# Side-chain edits in a minibinder against a Paenibacillus transglycosylase

This site on a transglycosylase from Paenibacillus poses a mixed chemical problem. Its strands offer backbone groups for hydrogen bonding beside aliphatic and aromatic side chains, while nearby helices and loops carry many charged and amide groups. A binder has to cover the nonpolar surface without leaving buried polar groups unpaired.

Target sequence: MSTAQASKAIPAICNEGCGEQFEVKGFQKERLPGAVEKTFFTCPHCQREYVAFYTDTEVRQLQDKIRRIQSQLQNPRADQAATLKKIKKTQASIKAGMDRVRVAVEGGNQHV

Starting minibinder, 65 residues: PPPPSKRPKKVHVRLNGGSNITFILTSDEESELFLLEEEEVEDGYSLNWFYFDGQYAPAPAKVED

All structures and binding effects here, however plausible, are computed rather than measured. Each variant is compared with its parent, the best design so far. Edited residues always belong to the binder, and the residues they contact belong to the target.

## 1. Asn20→Asp + Ile21→Phe + Leu33→Arg

In the binder's second strand, Asn20 hydrogen-bonds to target Glu16, and Ile21 rests against Ala12, Phe22, Phe41 and Tyr50. Leu33, in the binder's helix, touches target Ile10.

The combination is predicted to impair binding. Asp20 sits near the like charge of Glu16, Phe21 loses Ala12 and Phe22, and Arg33 leaves Ile10 and only grazes Lys8. Poorer nonpolar packing is a plausible cause, though no edit is tested alone. The starting design remains the parent.

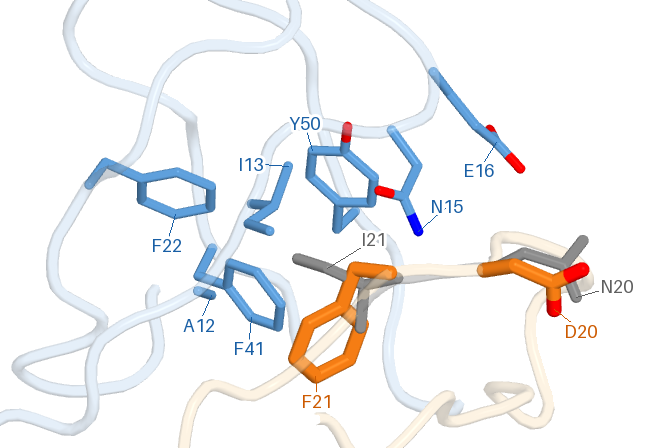
Ile21→Phe and Asn20→Asp, with old side chains in gray, new ones in orange, and target residues including Ala12, Glu16, Phe22, Phe41 and Tyr50 in blue. Dashes in these pictures mark polar contacts in a single prediction; only those that persist from model to model count as bonds in the text.

## 2. Gly17→Met + Tyr56→Ser

Binder loop residue Gly17 pairs its backbone with those of target Val51 and Ala52. In the sixth strand, the backbone of Tyr56 hydrogen-bonds to target Gln63.

The predicted effect is strongly negative. The binder can no longer be placed reliably, so its new contacts are unknown. The close backbone approach at position 17 may leave no room for a side chain, but Ser56 could also contribute.

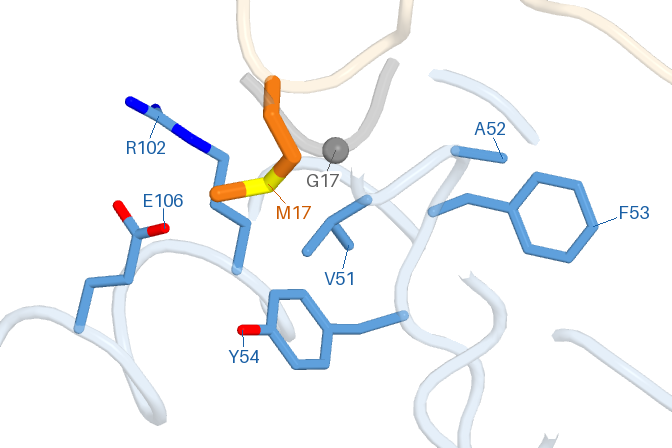
Gly17→Met, with target Val51, Ala52, Phe53, Tyr54, Arg102 and Glu106.

## 3. Glu30→Ile + Leu35→Glu + Leu36→Ser

Glu30 lies in the binder's helix, and Leu35 and Leu36 in its third strand. None has a lasting contact with the target.

Together these edits are expected to enhance affinity, and all are carried forward. Glu35 brushes target Gln70 and Gln91, while Ile30 and Ser36 find no steady partner. Elsewhere, binder Asn16 gains a hydrogen bond to target Asp99, and binder Asn16 and Ala57 both reach Met98. Glutamate may suit its polar surroundings better than leucine, but such light contact does not explain the gain.

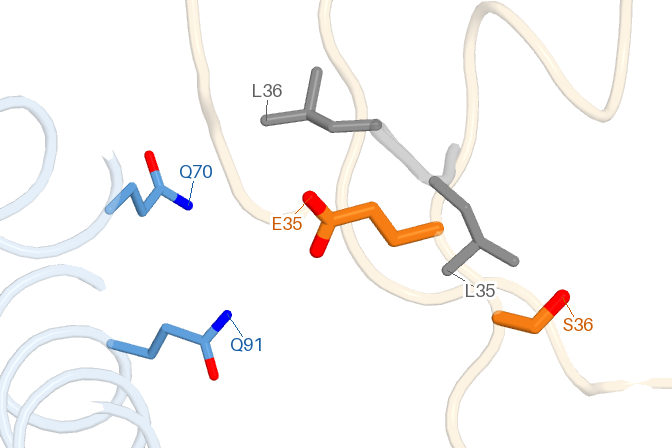
Leu35→Glu and Leu36→Ser, with target Gln70 and Gln91.

## 4. Phe52→Tyr + Tyr56→Ile

Phe52, in the binder's fifth strand, lies against target Ile10 and the stretch from Val24 to Phe27. Binder Tyr56 touches Ile66 and hydrogen-bonds to Gln91 and, through its backbone, Gln63.

The pair is predicted to be beneficial and joins the parent. Tyr52 keeps most of the ring's packing and hydrogen-bonds to the target backbone at Lys8, Val24 and Gly26. Ile56 retains the Gln63 bond. Salt bridges also appear from binder Glu29 to target Lys8 and from binder Glu35 to target Lys88. The new hydroxyl may help by satisfying backbone polar groups, although its share cannot be separated from that of Ile56.

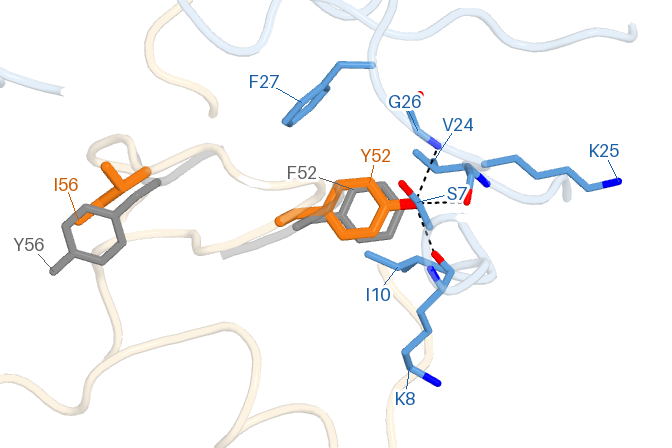
Phe52→Tyr and Tyr56→Ile, with target Ser7, Lys8, Ile10 and Val24 through Phe27.

## 5. Glu35→Leu + Ala57→Tyr

Binder Glu35 forms a salt bridge with target Lys88 and a hydrogen bond with Gln91. Ala57, in the sixth strand, sits against target Phe53 and Met98.

This variant is expected to reduce affinity. Leu35 has no stable contact, and Tyr57 meets Phe27, Ala52 and Phe53 but loses Met98. The cost could come from the missing charge pair, from fitting a large ring where a methyl group sat, or from both.

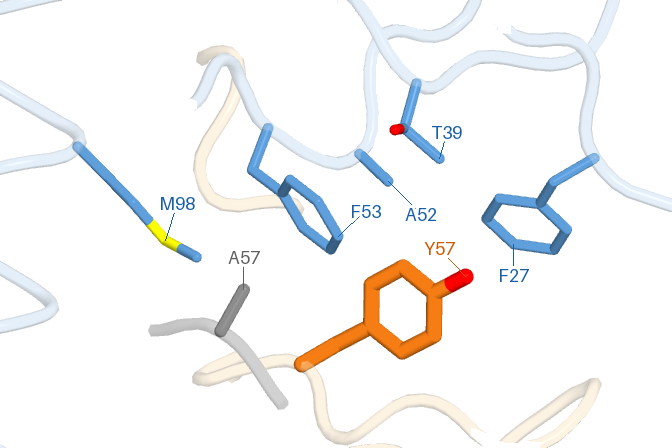
Ala57→Tyr, with target Phe27, Thr39, Ala52, Phe53 and Met98.

## 6. Gly18→Val

Gly18 opens the binder's second strand and makes only glancing contact with target Val51 and Arg102.

The edit is predicted to be strongly deleterious. Val18 just reaches Glu16 and Glu106, and its neighbors rearrange: binder Leu15 loses its packing against target Val51, Gly17 its backbone bond to that residue, and Asn16 its bond to Asp99. Glycine probably permits a tight turn that a branched side chain distorts. A residue with little contact of its own can still position those around it.

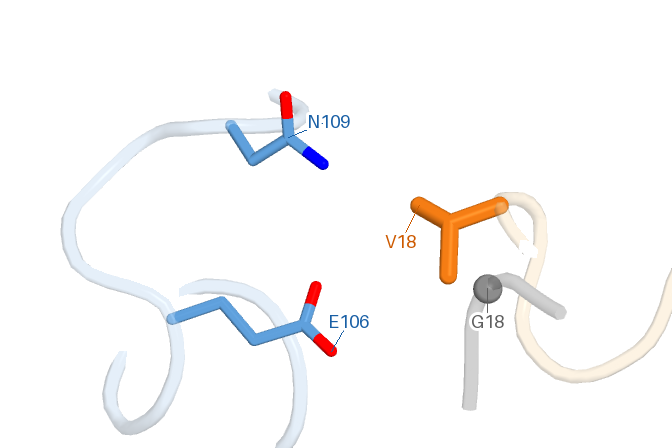
Gly18→Val, with target Glu106 and Asn109.

## 7. Pro60→Trp

Pro60, in the binder's sixth strand, has no persistent target contact.

Tryptophan here is predicted to improve binding and is kept. It only skims target Lys95, but binder Leu47 now also meets that lysine, and binder Ser19 hydrogen-bonds to the backbone of target Val51. The benefit may be indirect, perhaps arising as the strand settles differently without proline's constraint.

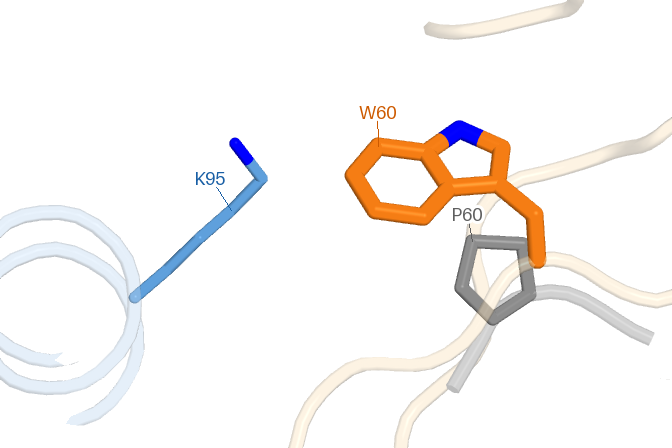
Pro60→Trp, with target Lys95.

## 8. Asn16→Gln + Tyr52→Phe + Trp60→Pro

Binder loop residue Asn16 hydrogen-bonds to target Asp99 and, through its backbone, to Ala52 and Arg102. Binder Tyr52 bonds to the backbone of Lys8, Val24 and Gly26, and Trp60 lightly touches Lys95.

A large loss of affinity is expected. Gln16 keeps its backbone bonds but trades Asp99 for packing against Phe53 and Met98. Phe52 lacks the hydroxyl's bonds, and neither Pro60 nor binder Leu47 holds contact with Lys95. Undoing the previous variant's edit likely accounts for some of the loss, but the shares are unresolved.

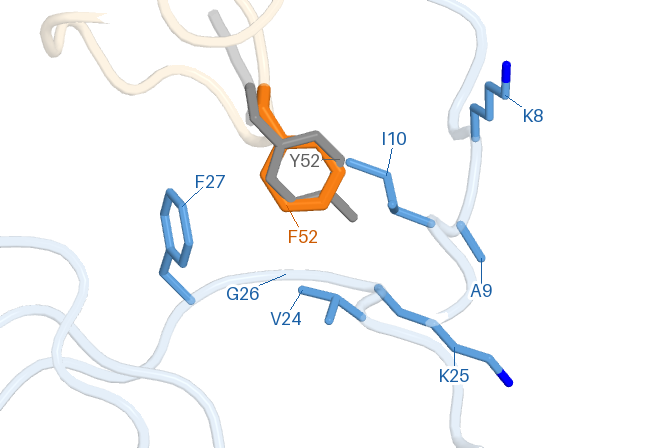
Tyr52→Phe, with target Lys8 through Ile10 and Val24 through Phe27.

## 9. Asp53→Asn

Asp53, in a binder loop, lies against target Ser7, Gly26 and Phe27, hydrogen-bonding to Ser7 and the Phe27 backbone.

The edit is predicted to be neutral, and the parent keeps aspartate. Asn53 preserves those hydrogen bonds, which suggests that size and polarity matter more here than negative charge.

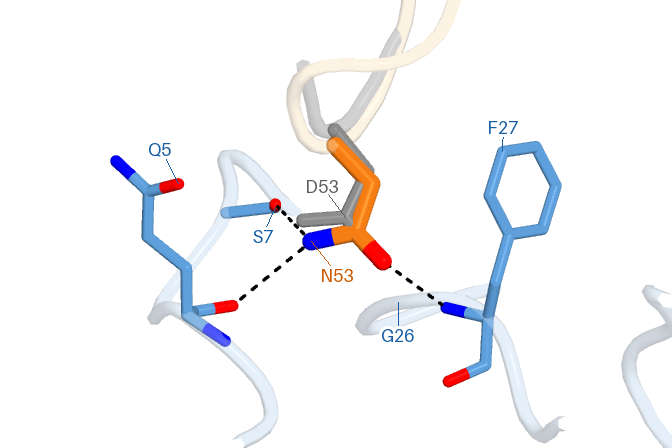
Asp53→Asn, with target Gln5, Ser7, Gly26 and Phe27.

## 10. Thr22→Ile + Tyr52→Phe

Thr22, in the binder's second strand, pairs backbones with target Ile13 and hydrogen-bonds to Asn15. Binder Tyr52 links the target backbone at Lys8, Val24 and Gly26.

Predicted binding is essentially unchanged, so the parent stands. Ile22 maintains the pairing, packs against Asn15 and bonds to it through the backbone. Phe52 again loses the hydroxyl's bonds while retaining much of the ring's packing. Either the hydroxyl is worth little or Ile22 offsets its loss.

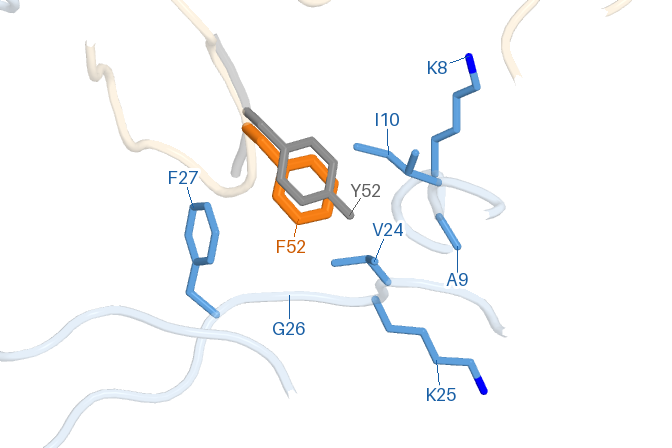
Tyr52→Phe, with target residues including Lys8, Ile10, Val24, Gly26 and Phe27.

## 11. Leu15→Val + Ile24→Phe + Asp53→Val

Leu15, in the binder's first strand, nestles against target Phe41, Tyr50, Val51 and Ala52. Ile24, in the second, pairs backbones with Pro11 and touches Ile13. Binder Asp53 bonds to Ser7 and Phe27.

These edits are predicted to impair binding severely. Val15 reaches only Ala52, and the adjoining binder loop loses bonds to Ala52, Asp99 and Arg102. Val53 touches Phe27 without hydrogen bonding, whereas Phe24 keeps its pairing and adds packing. The valines are therefore the likelier causes.

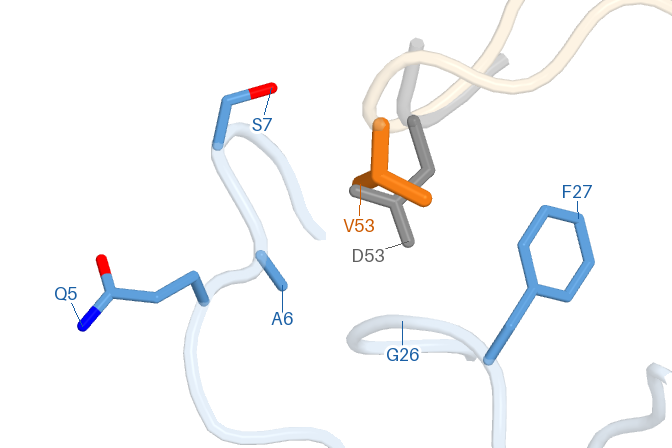
Asp53→Val, with target Gln5, Ala6, Ser7, Gly26 and Phe27.

## 12. Ile24→Pro

Binder Ile24 shares a backbone hydrogen bond with target Pro11 and leans on Ile13.

The predicted effect is neutral, and the edit is not retained. Proline has no backbone NH and loses the bond, but its ring lies against Pro11, Ala12 and Ile13, and binder Leu25 also meets Pro11. The added packing may compensate at this end of the paired strand.

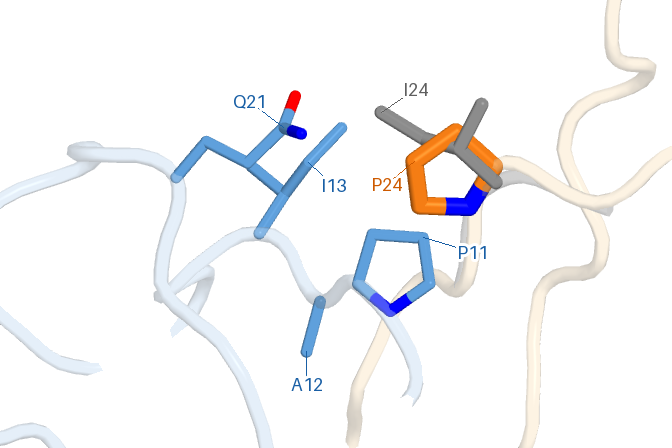
Ile24→Pro, with target Pro11, Ala12, Ile13 and Gln21.

## 13. Asn20→Val + Asp53→Phe

Binder Asn20 engages target Glu16 through both side chain and backbone. Binder Asp53 hydrogen-bonds to Ser7 and the backbone of Phe27.

The pair is expected to reduce affinity sharply. Val20 retains only the backbone bond, Phe53 has no settled contact, and binder Tyr52 loses touch with Ser7. A bulky nonpolar ring probably cannot replace a small hydrogen-bonding group at position 53, though Val20 may add to the loss.

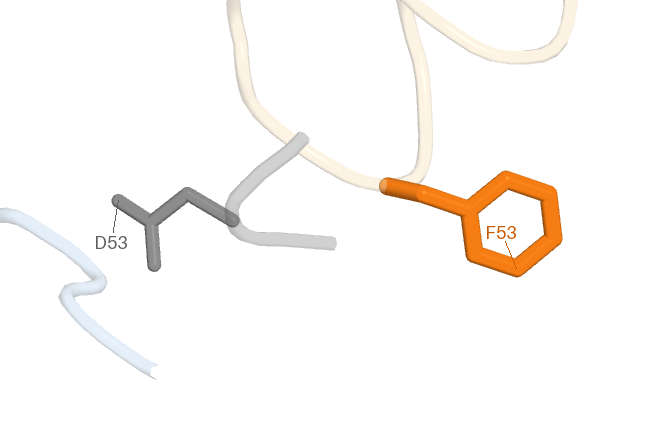
Asp53→Phe, with the old binder laid onto the new pose and no target residue close enough to be drawn.

## 14. Leu15→Ile

Binder Leu15 spans target Phe41, Tyr50, Val51 and Ala52.

Its isomer is predicted to be deleterious. Ile15 loses Phe41 and Val51, binder Asn16 loses its bonds to Asp99 and Arg102, and binder Gly17 loses its bond to Ala52. The same loop bonds disappear in the variant containing Val15, suggesting that branching next to the backbone fits this patch poorly and displaces the loop.

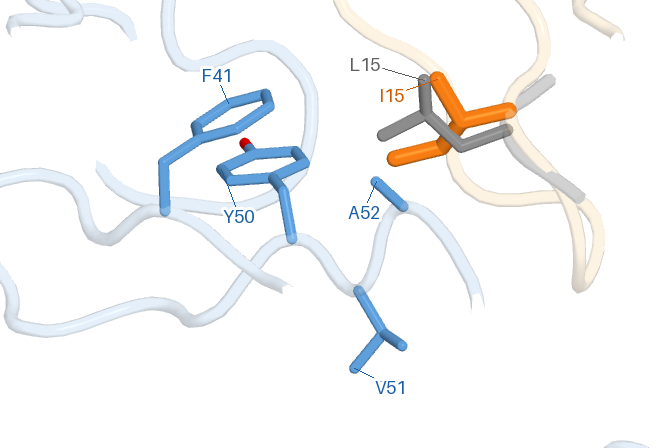
Leu15→Ile, with target Phe41, Tyr50, Val51 and Ala52.

## 15. Asn20→Glu

Binder Asn20 lies against target Glu16 and bonds to it through side chain and backbone.

No appreciable change in affinity is expected, and asparagine stays. Glu20 keeps only the backbone bond, so the side-chain contact appears dispensable. Tolerance of an acid here also cautions against blaming the first variant's result on charge repulsion alone.

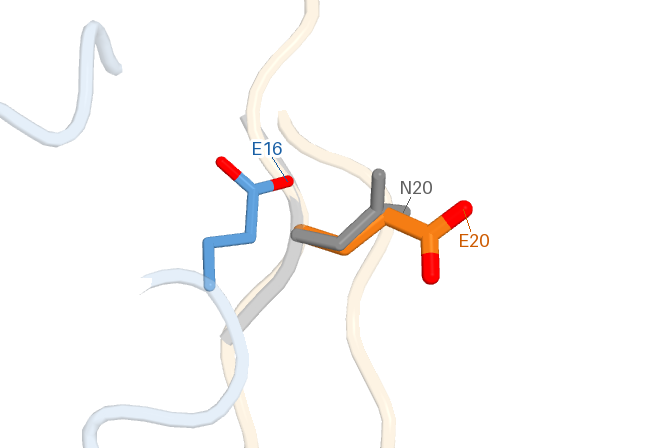
Asn20→Glu, with target Glu16.

## 16. Ile21→Phe + Ile24→Ala

Binder Ile21 fits among target Ala12, Phe22, Phe41 and Tyr50. Binder Ile24 pairs with Pro11 and touches Ile13.

The predicted effect is large and negative. Phe21 again loses Ala12 and Phe22, and Ala24 keeps only its backbone bond. Binder Leu15 also comes away from Phe41, Tyr50 and Val51. The larger ring may crowd leucine off their shared patch, although Phe21 is never tested alone.

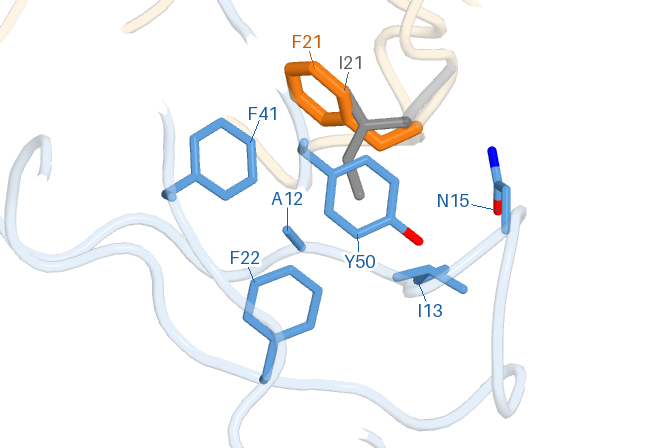
Ile21→Phe, with target Ala12, Ile13, Asn15, Phe22, Phe41 and Tyr50.

## The best design and what the target favors

Variant 7 is the best overall, with a confidently modelled interface and predicted binding far better than that of the start. It carries Glu30→Ile + Leu35→Glu + Leu36→Ser + Phe52→Tyr + Tyr56→Ile + Pro60→Trp.

Final sequence: PPPPSKRPKKVHVRLNGGSNITFILTSDEISELFESEEEEVEDGYSLNWFYYDGQIAPAWAKVED

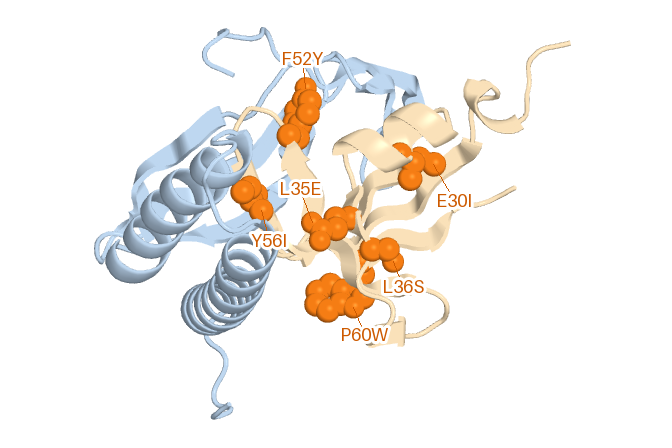
The whole final complex, with the target in pale blue, the binder in pale orange, and side chains that differ from the start as orange spheres.

The predictions favor a binder that pairs its backbone with the target's: binder residues 22 and 24 with target Ile13 and Pro11, and binder Asn16 and Gly17 with the target strand at Val51 and Ala52. Between these, binder Leu15, Ile21 and Phe23 cover the nonpolar patch around target Phe41. Single edits support leucine over isoleucine at 15 and glycine over valine at 18. Support for Gly17 and Ile21 comes only from combined edits.

Beside target Ser7 and Phe27, the predictions favor a small polar residue, aspartate or asparagine, at binder position 53, next to an aromatic ring at 52 whose hydroxyl is of uncertain value. Toward the target's helices they favor tryptophan over proline at 60 and, less certainly, binder Glu35 and a small Ala57. Binder position 20 tolerates glutamate, and 24 tolerates proline.

The predictions argue against side chains that branch next to the backbone at binder positions 15 and 18. More tentatively, they also disfavor added bulk at 17, phenylalanine at 21 and nonpolar residues at 53.